Student: How does a nanobody grip a surface made largely of loops, where oily side chains lie among charged ones and exposed backbone? The target is an ATPase, possibly just one domain.

Target: MKQRSQSERVRPARWSPFAVEPIHNRYRQPDKAPAASCCPVCGAVYLKGRWLWRSPPPGATSLICSACQRAADQMPAARIHLSGDFEAAHREEILTLARHREADLRADHPMERIMAVESTSSGTDILTTGFHLARDIGHAIHHAFHGHLTFDYGNAETELHVKWSR

Starting nanobody: QVQLVESGGGVVQAGGSLRLSCAASGSDFYIIEMAWYRQAPGNVRRLVAAIRMDNGKTNYEDSVRGRFTISRDNAENTVSLQMNSLKPEDTAIYYCNVKLLRIGTIERLSSWGQGTQVTVSS

Co-folded model of the target and the binder:
Amino acid sequence: MKQRSQSERVRPARWSPFAVEPIHNRYRQPDKAPAASCCPVCGAVYLKGRWLWRSPPPGATSLICSACQRAADQMPAARIHLSGDFEAAHREEILTLARHREADLRADHPMERIMAVESTSSGTDILTTGFHLARDIGHAIHHAFHGHLTFDYGNAETELHVKWSR
Amino acid sequence: QVQLVESGGGVVQAGGSLRLSCAASGSDFYIIEMAWYRQAPGNVRRLVAAIRMDNGKTNYEDSVRGRFTISRDNAENTVSLQMNSLKPEDTAIYYCNVKLLRIGTIERLSSWGQGTQVTVSS
């Protein structure tokens, strides 16, 4: 017996009563940031148009980064939907792989992070603050476990929706 | 860990007013929003009002709209609920709630106060 496809839309109860419209360009980096800024949440430093992991220089101002702002707003850049009998049986192994991919990518790309992992009636959703991470995770899961992988670069809820099933 | 200290509950006659206050203390957290929930006997805990700490946007449950006002003080990490025109059906334990990010990560967390009793007599 196979699960119903409509169950893929079931989400956990809303964590926050505030709805945010999915206007993703609000998370792009500012044109005229101060010479240096530091995110008060994650500690990433903005220098010369890039977020980097380094010690803040003297005089750096406080500026919440786009990844932390997306987490605060519950506005992921991408969603990875994992489903299927194999997924259910191997969930922890799959999530461990996803976290390893995040660790590798975020070292040089501080805005690419997993912001949430949510159970659904049909499987698991991984929400990321950058779509490059979601793509990398999708490819890594498919390489390791095969299955069926699709990418949808829509502009509905997210910039990228990744679906994988096995 | 974050601690929430609630105050301002009590007993009041219908038509009266109360002001609740909740202060968040602790380190290593970035506060996203604060809220008041209430639970009457035999019922589930339900949202009363919430406020975003970054921009002051508010959300009110319909039955309190126009009577209750939530406000923030970012310097003290404090939220207040001014409750006017109180009715017996407002009788409940009122709980402060905070939504936050753990500093050093982007892990979303939530914490609850101990609750403060509001009783509205007719």
């Amino acid at each position: 017996m196979k699960q119903r496809s409509q169950s893929e839309r079931v989400r956990p109860a809303r964590w926050s009563p505030f709805a945010v419209e999915p206007i993703h360009n609000r998370y792009r980096q500012p044109d005229k940031a101060p010479a240096a800024s530091c995110c008060p949440v994650c500690g990433a430093v903005y220098l010369k148009g890039r977020w980097l992991w380094r010690s803040p220089p003297p005089g750096a101002t406080s500026l919440i980064c786009s990844a932390c702002q997306r987490a605060a707003d519950q506005m992921p850049a991408a969603r990875i939907h994992l489903s299927g009998d194999f997924e259910a049986a191997h969930r922890e192994e799959i999530l461990t792989l996803a976290r390893h991919r995040e660790a590798d990518l975020r070292a040089d790309h501080p805005m690419e992070r997993i912001m949430a992992v949510e159970s659904t009636s049909s499987g698991t959703d991984i929400l990321t603050t950058g779509f490059h991470l979601a793509r990398d995770i999708g490819h890594a899961i498919h390489h390791a476990f095969h299955g069926h992988l699709t990418f949808d670069y829509g502009n509905a809820e997210t910039e990228l929706h990744v679906k994988w099933s096995r | 860990q974050v601690q929430l200290v609630e105050s301002g509950g009590g007993v009041v006659q219908a038509g009266g007013s109360l002001r609740l206050s909740c202060a968040a203390s602790g380190s290593d957290f970035y506060i996203i929003e604060m809220a008041w929930y209430r639970q009457a006997p035999g019922n589930v805990r339900r949202l009363v009002a919430a406020i975003r700490m970054d921009n002051g946007k508010t959300n009110y449950e319909d039955s309190v709209r126009g009577r209750f006002t939530i406000s923030r003080d970012n310097a003290e990490n404090t939220v207040s609920l001014q409750m006017n025109s109180l009715k017996p059906e407002d009788t409940a334990i009122y709980y402060c709630n905070v939504k936050l990010l753990r500093i050093g990560t982007i892990e979303r967390l939530s914490s609850w106060g101990q609750g403060t009793q509001v009783t509205v007599s007719s």

Tutor: It has to cover the oily patches while giving buried polar groups a partner. Nothing here has been made or measured, so structures and outcomes alike are predictions. Numbering runs sequentially along each chain, not by an antibody scheme.

Student: The first trial combines Ala50Trp, Ile103Met and Arg108Asp in the binder. Ala50 rests on target Phe18, Ile103 grazes target Pro40 and Val41, and Arg108 meets target Trp15, Gln74 and Glu118. What happens?

Tutor: Computed binding goes down sharply, with no reliable pose. Tryptophan may crowd Phe18, or aspartate may repel Glu118, the arginine's salt-bridge partner.

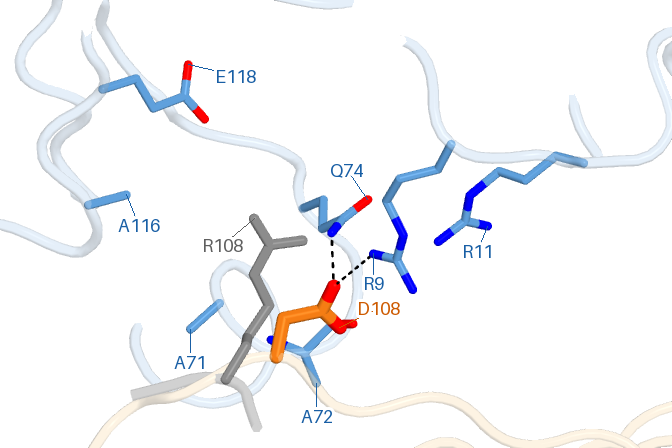
Arg108Asp, with the old side chain gray, the new one orange, and target residues including Gln74 and Glu118 blue. In every panel, a dashed line is a polar contact in that particular model; only those that persist from model to model count as bonds in the text.

Student: And Ile106Val? In CDR3, Ile106 lies against target Cys68, Ala71, Arg113 and Met115.

Tutor: It is expected to hurt. Valine keeps only Ala71 and Met115, so lost nonpolar contact is a plausible cause.

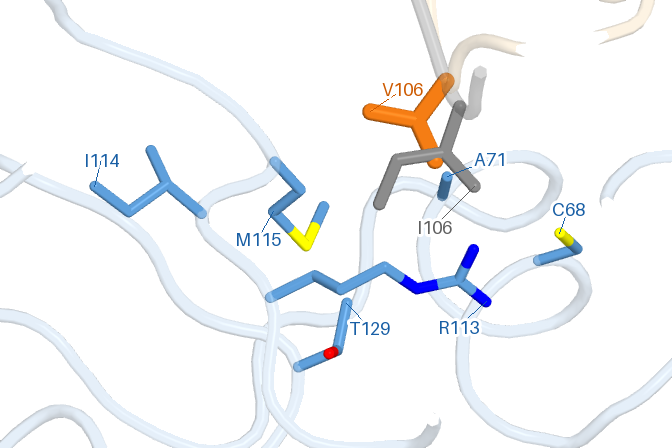
Ile106Val beside target Cys68, Ala71, Arg113 and Met115.

Student: What about Ala50Met, Thr58Val and Leu101Val? Ala50 and, marginally, Thr58 touch target Phe18, while Leu101 covers target Val41, Cys68 and Ala72.

Tutor: The set is predicted to be very harmful, leaving the pose uncertain. Methionine could be too bulky, or valine too short.

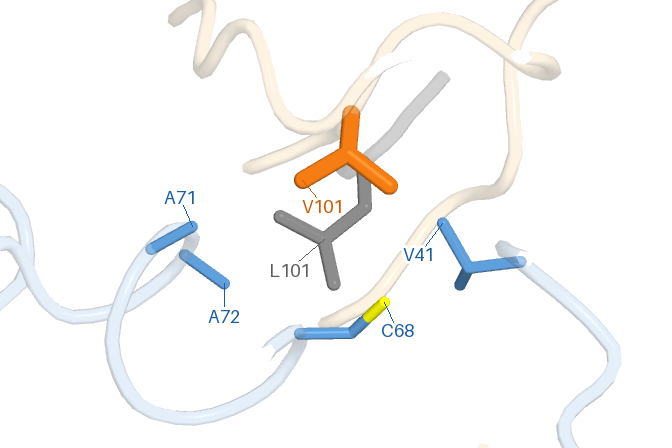
Leu101Val beside target Val41, Cys68 and Ala72.

Student: Ile106Gly and Leu109Gly strip two CDR3 side chains, one on the target's Met115 patch and one skimming its Trp15. The result?

Tutor: The pair is predicted to be harmless, though it isn't kept. Gly106 leaves the patch, but Gly109's backbone hydrogen-bonds to Trp15, which may compensate.

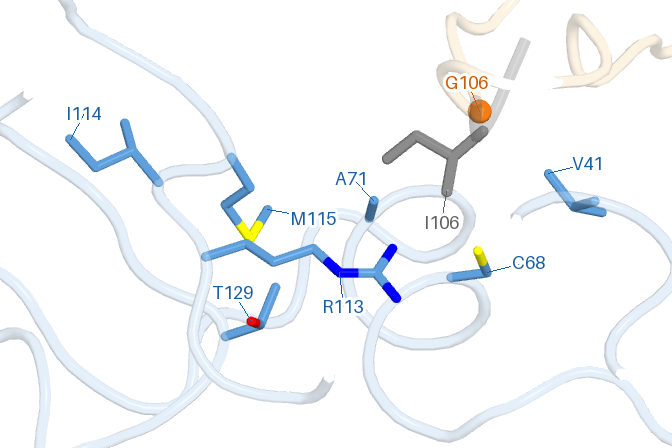
Ile106Gly with target Val41, Cys68 and Met115.

Student: And Arg108Ser alone, replacing the arginine that lies on target Trp15, hydrogen-bonds to Gln74 and pairs with Glu118?

Tutor: Computed binding holds about level, and the starting design stays. In a shifted pose, serine hydrogen-bonds to target Gln74 and the Ala71 backbone, so the salt bridge seems dispensable.

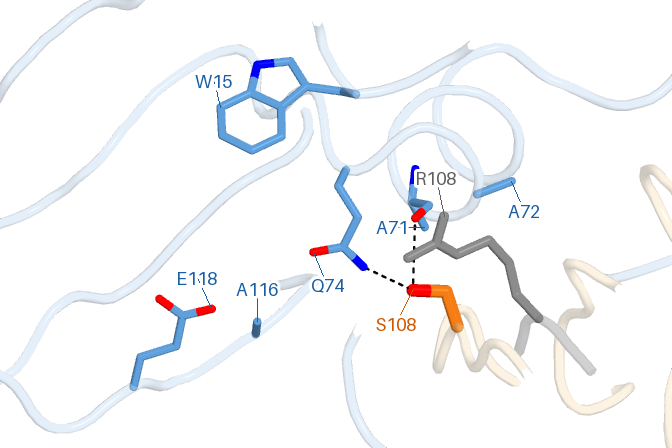
Arg108Ser with target Ala71, Gln74 and Glu118.

Student: What of Arg102Ser? This CDR3 arginine only brushes target Val41.

Tutor: It is expected to hurt badly. Serine brushes Val41 too, so the contacts don't explain the loss.

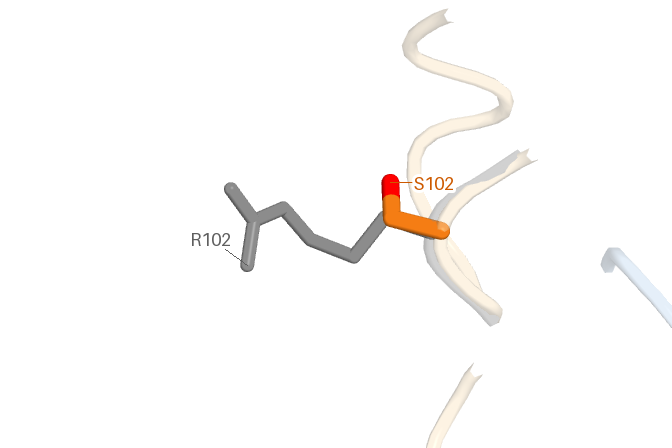
Arg102Ser, with no target residue near enough to draw.

Student: Next come Arg52Lys, Leu101Val and Gly104Phe. Arg52 touches target Phe18 and pairs with Asp73, Leu101 covers target Val41, and Gly104 bonds to that valine backbone to backbone.

Tutor: Computed binding goes far down, and no dependable pose emerges. Glycine may allow a turn that phenylalanine resists, though any of the three could be responsible.

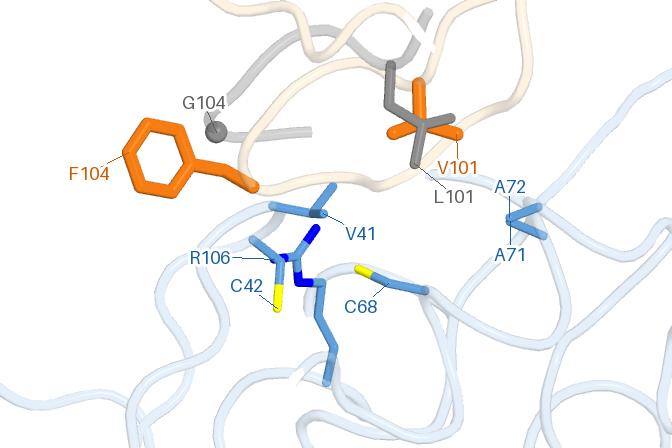
Leu101Val and Gly104Phe near target Val41, Cys42 and Cys68.

Student: How about Ile51Leu, Thr105Ile and Leu109Arg? The originals just skim target Phe18, Val41 and Trp15, respectively.

Tutor: Together they are predicted to be very harmful. Ile105 has no stable contact, the others remain marginal, and binder Arg108 loses its salt bridge. That hardly explains so large a drop.

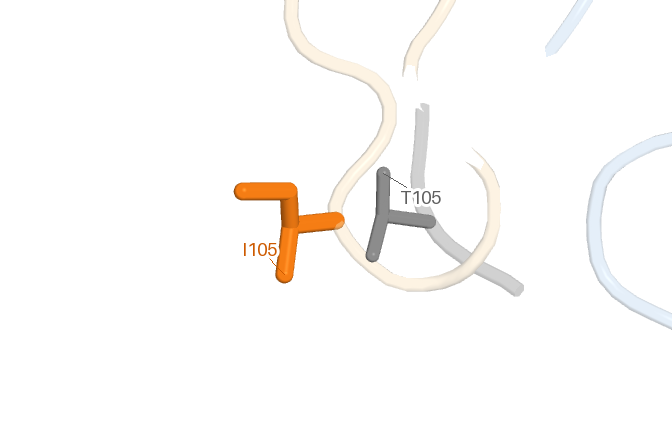
Thr105Ile, with no target residue within drawing range.

Student: And Lys99Arg, Leu101His and Arg102Phe? Lys99 lies against target Trp15 and bonds to its backbone, Leu101 sits on the target's Val41 patch, and Arg102 is at its edge.

Tutor: They are expected to hurt greatly, and the binder can't be placed reliably. Polar histidine may suit that oily patch poorly.

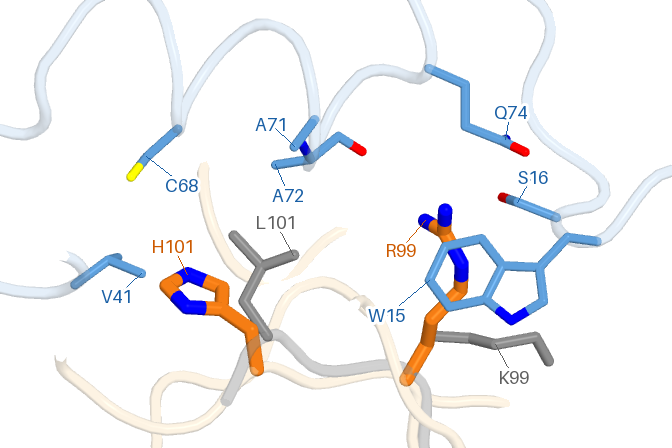
Lys99Arg and Leu101His, laid onto the earlier pose, near target Trp15 and Val41.

Student: What about Tyr30Arg, Ile51Val and Leu100Asn? Tyr30 in CDR1 covers target Val41 and Ile64, and the others graze target Phe18 and Trp15.

Tutor: Computed binding goes down steeply, without a trustworthy pose. Putting a charge against two hydrophobic residues is one possible cost.

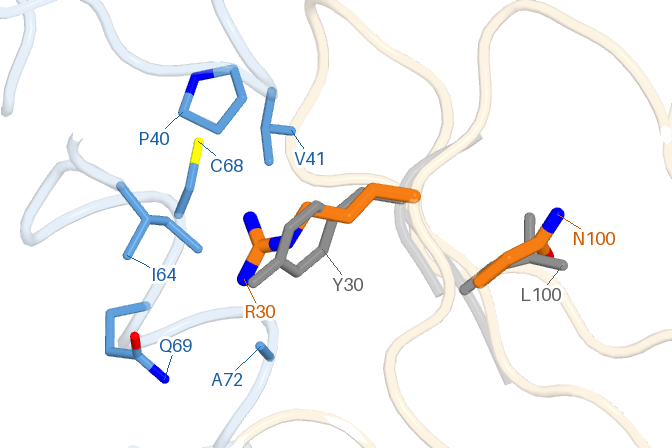
Tyr30Arg and Leu100Asn, laid onto the earlier pose, near target Val41 and Ile64.

Student: Then Lys99Tyr, Leu101Thr and Leu109Asn? Lys99 and, faintly, Leu109 meet target Trp15, with Leu101 on the Val41 patch.

Tutor: This trial is predicted to be very harmful, with no clear pose. Threonine is shorter and more polar than leucine, and tyrosine may not reproduce lysine's hydrogen bond.

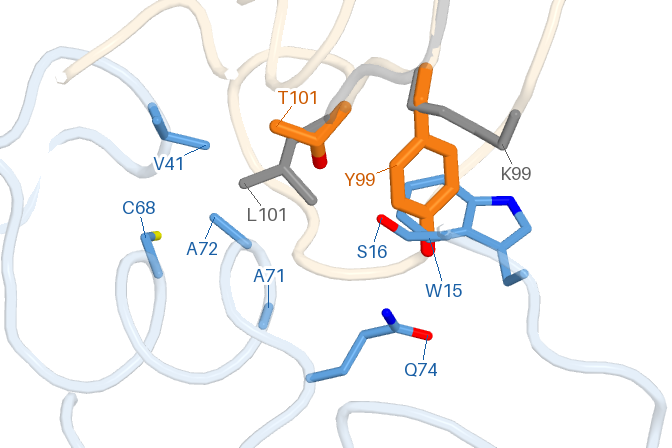
Leu101Thr and Lys99Tyr, laid onto the earlier pose, near target Trp15 and Val41.

Student: And Arg52Lys, Arg102Lys and Ile106Tyr? Arg52 pairs with target Asp73, Arg102 grazes target Val41, and Ile106 occupies the Met115 patch.

Tutor: They are expected to hurt severely, and the pose is unresolved. Lysine keeps the charge without arginine's broad hydrogen-bonding group, and tyrosine may be too large.

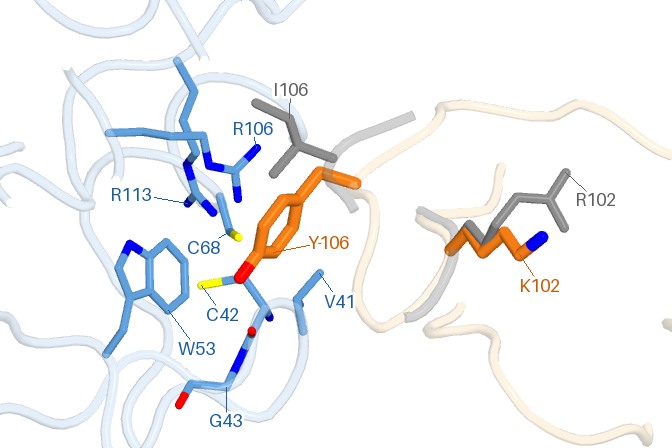
Ile106Tyr and Arg102Lys, laid onto the earlier pose, near target Val41, Cys68 and Arg113.

Student: What does Ile106Met do on that patch of target Cys68, Ala71, Arg113 and Met115?

Tutor: Computed binding goes up, making this the best design so far. Methionine keeps those contacts and adds target Ala67 and Thr129, probably because its flexible, unbranched chain reaches farther. Elsewhere, binder Tyr30 gains target Pro40, and Arg108 loses its salt bridge.

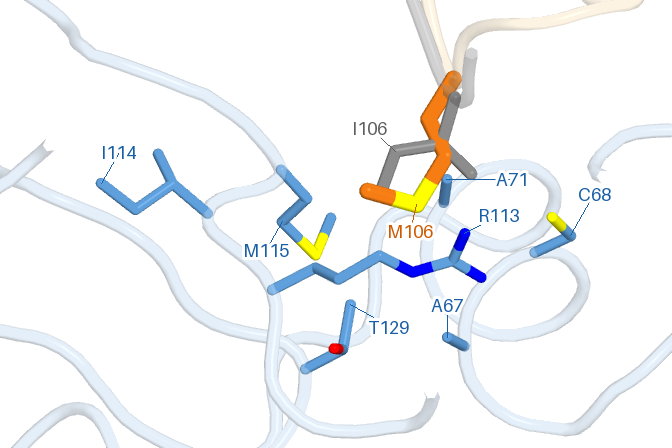
Ile106Met among target Ala67, Cys68, Met115 and Thr129.

Student: With Met106 carried forward, what about Leu101Tyr and Thr105His? Leu101 covers target Val41, Cys68 and Ala72, and Thr105 skims Val41.

Tutor: The pair is predicted to be very harmful, giving no credible pose. A rigid ring may not fit where leucine does, though histidine could share the blame.

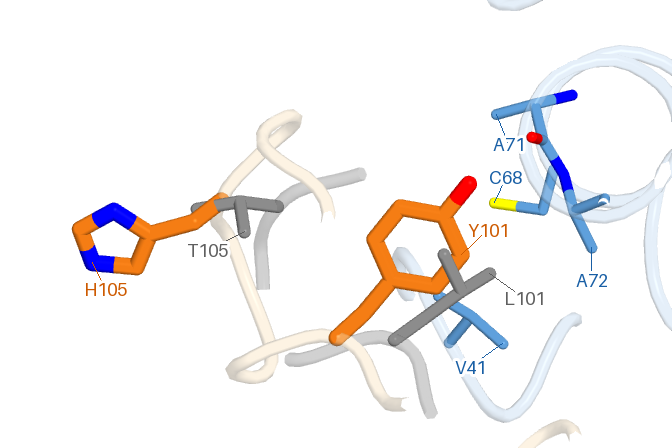
Leu101Tyr and Thr105His near target Val41, Cys68 and Ala72.

Student: And Tyr30Met, Glu33Asp and Asn59Ser? Tyr30 covers target Pro40, Val41 and Ile64. Glu33 and Asn59 both touch target Phe18, hydrogen-bonding to Ser16 and the Pro17 backbone, respectively.

Tutor: Computed binding goes down a long way, and the placement is doubtful. Losing a ring while shortening two hydrogen-bonding side chains may remove too much.

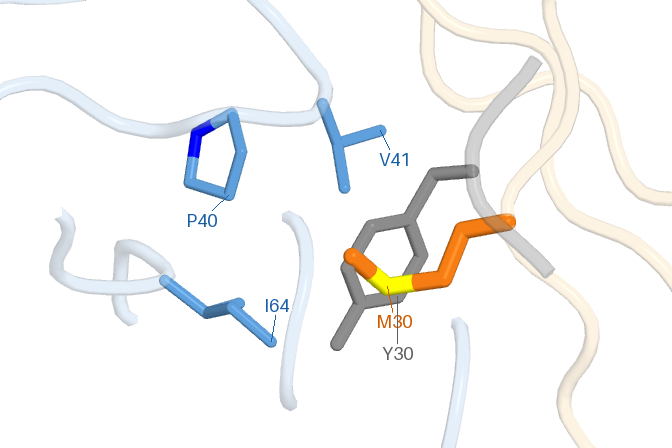
Tyr30Met beside target Pro40, Val41 and Ile64.

Student: What of Arg108Tyr and Leu109Ile? Arg108 now rests on target Trp15 and Gln74, and Leu109 grazes Trp15.

Tutor: They are predicted to be helpful, and both are kept. The pose shifts, with Tyr108 on Gln74, Ile109 lacking a steady partner and binder Asn59 against target Pro17. The binder gives up its Asp73 salt bridge and packing on target Trp15 and Thr129, so contacts don't readily explain the gain.

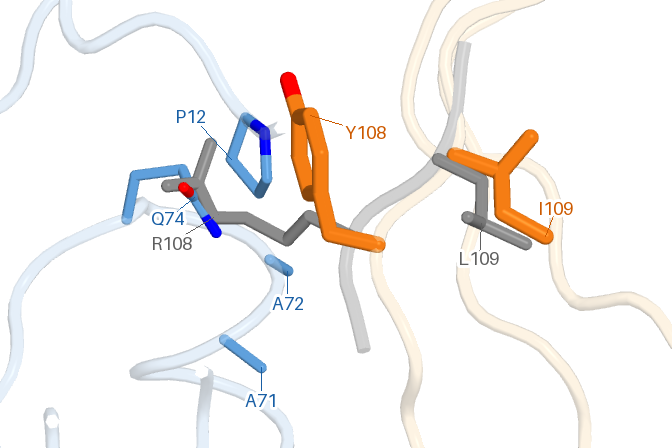
Arg108Tyr and Leu109Ile, with the old binder laid onto the new pose, near target Pro12 and Gln74.

Student: And Asp28Gly, Ile32Val and Glu33Asp in CDR1? Asp28 has no regular contact, Ile32 touches target Ala72, and Glu33 meets target Ser16 and Phe18.

Tutor: They are expected to help, and all are kept. Val32 still touches Ala72, Asp33 trades the Ser16 hydrogen bond for contact with target Pro17, and binder Arg52 regains Asp73. Smaller side chains may let the loop settle better, but no replacement can be credited alone.

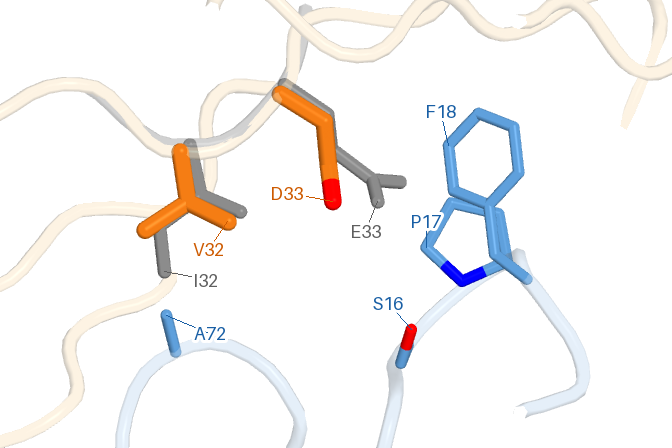
Glu33Asp and Ile32Val beside target Ser16, Pro17, Phe18 and Ala72.

Student: Which design comes out best overall?

Tutor: The one carrying Asp28Gly, Ile32Val, Glu33Asp, Ile106Met, Arg108Tyr and Leu109Ile. Its predicted binding is far better than the start's, and its interface is modelled with confidence.

Final nanobody: QVQLVESGGGVVQAGGSLRLSCAASGSGFYIVDMAWYRQAPGNVRRLVAAIRMDNGKTNYEDSVRGRFTISRDNAENTVSLQMNSLKPEDTAIYYCNVKLLRIGTMEYISSWGQGTQVTVSS

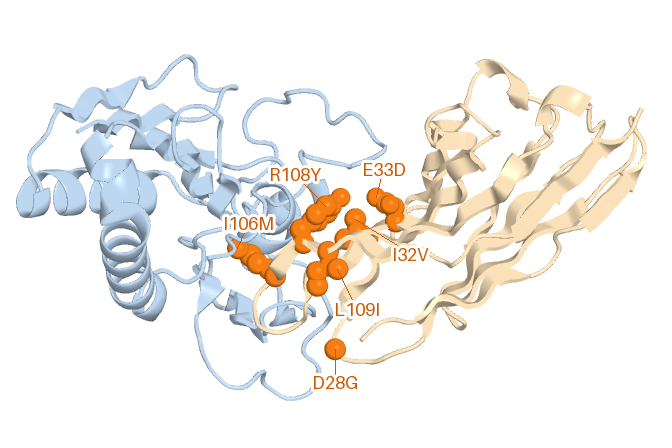
The final complex, with the target pale blue, the binder pale orange and side chains that differ from the start as orange spheres.

Student: So what does this target want from a binder?

Tutor: The predictions favor nonpolar cover: Tyr30 on target Pro40, Val41 and Ile64, Leu101 between target Val41 and the helix bearing Cys68, and flexible Met106 against that helix and target Met115. Only Met106 is shown to help on its own.

Around target Pro17 and Phe18, the favored design has short Asp33 and Ala50, Asn59 bonding to the backbone, and Arg52 reaching target Asp73. In CDR3, Gly104 bonds to target Val41's backbone, Glu107 pairs with target Arg11, and Tyr108 meets target Gln74 without needing a charge.

The predictions argue against valine at binder position 106 and serine at 102, despite Arg102's minimal contact. They also disfavor replacing Leu101 or Arg52, or enlarging Ala50 or Gly104, though that evidence comes only from combined replacements.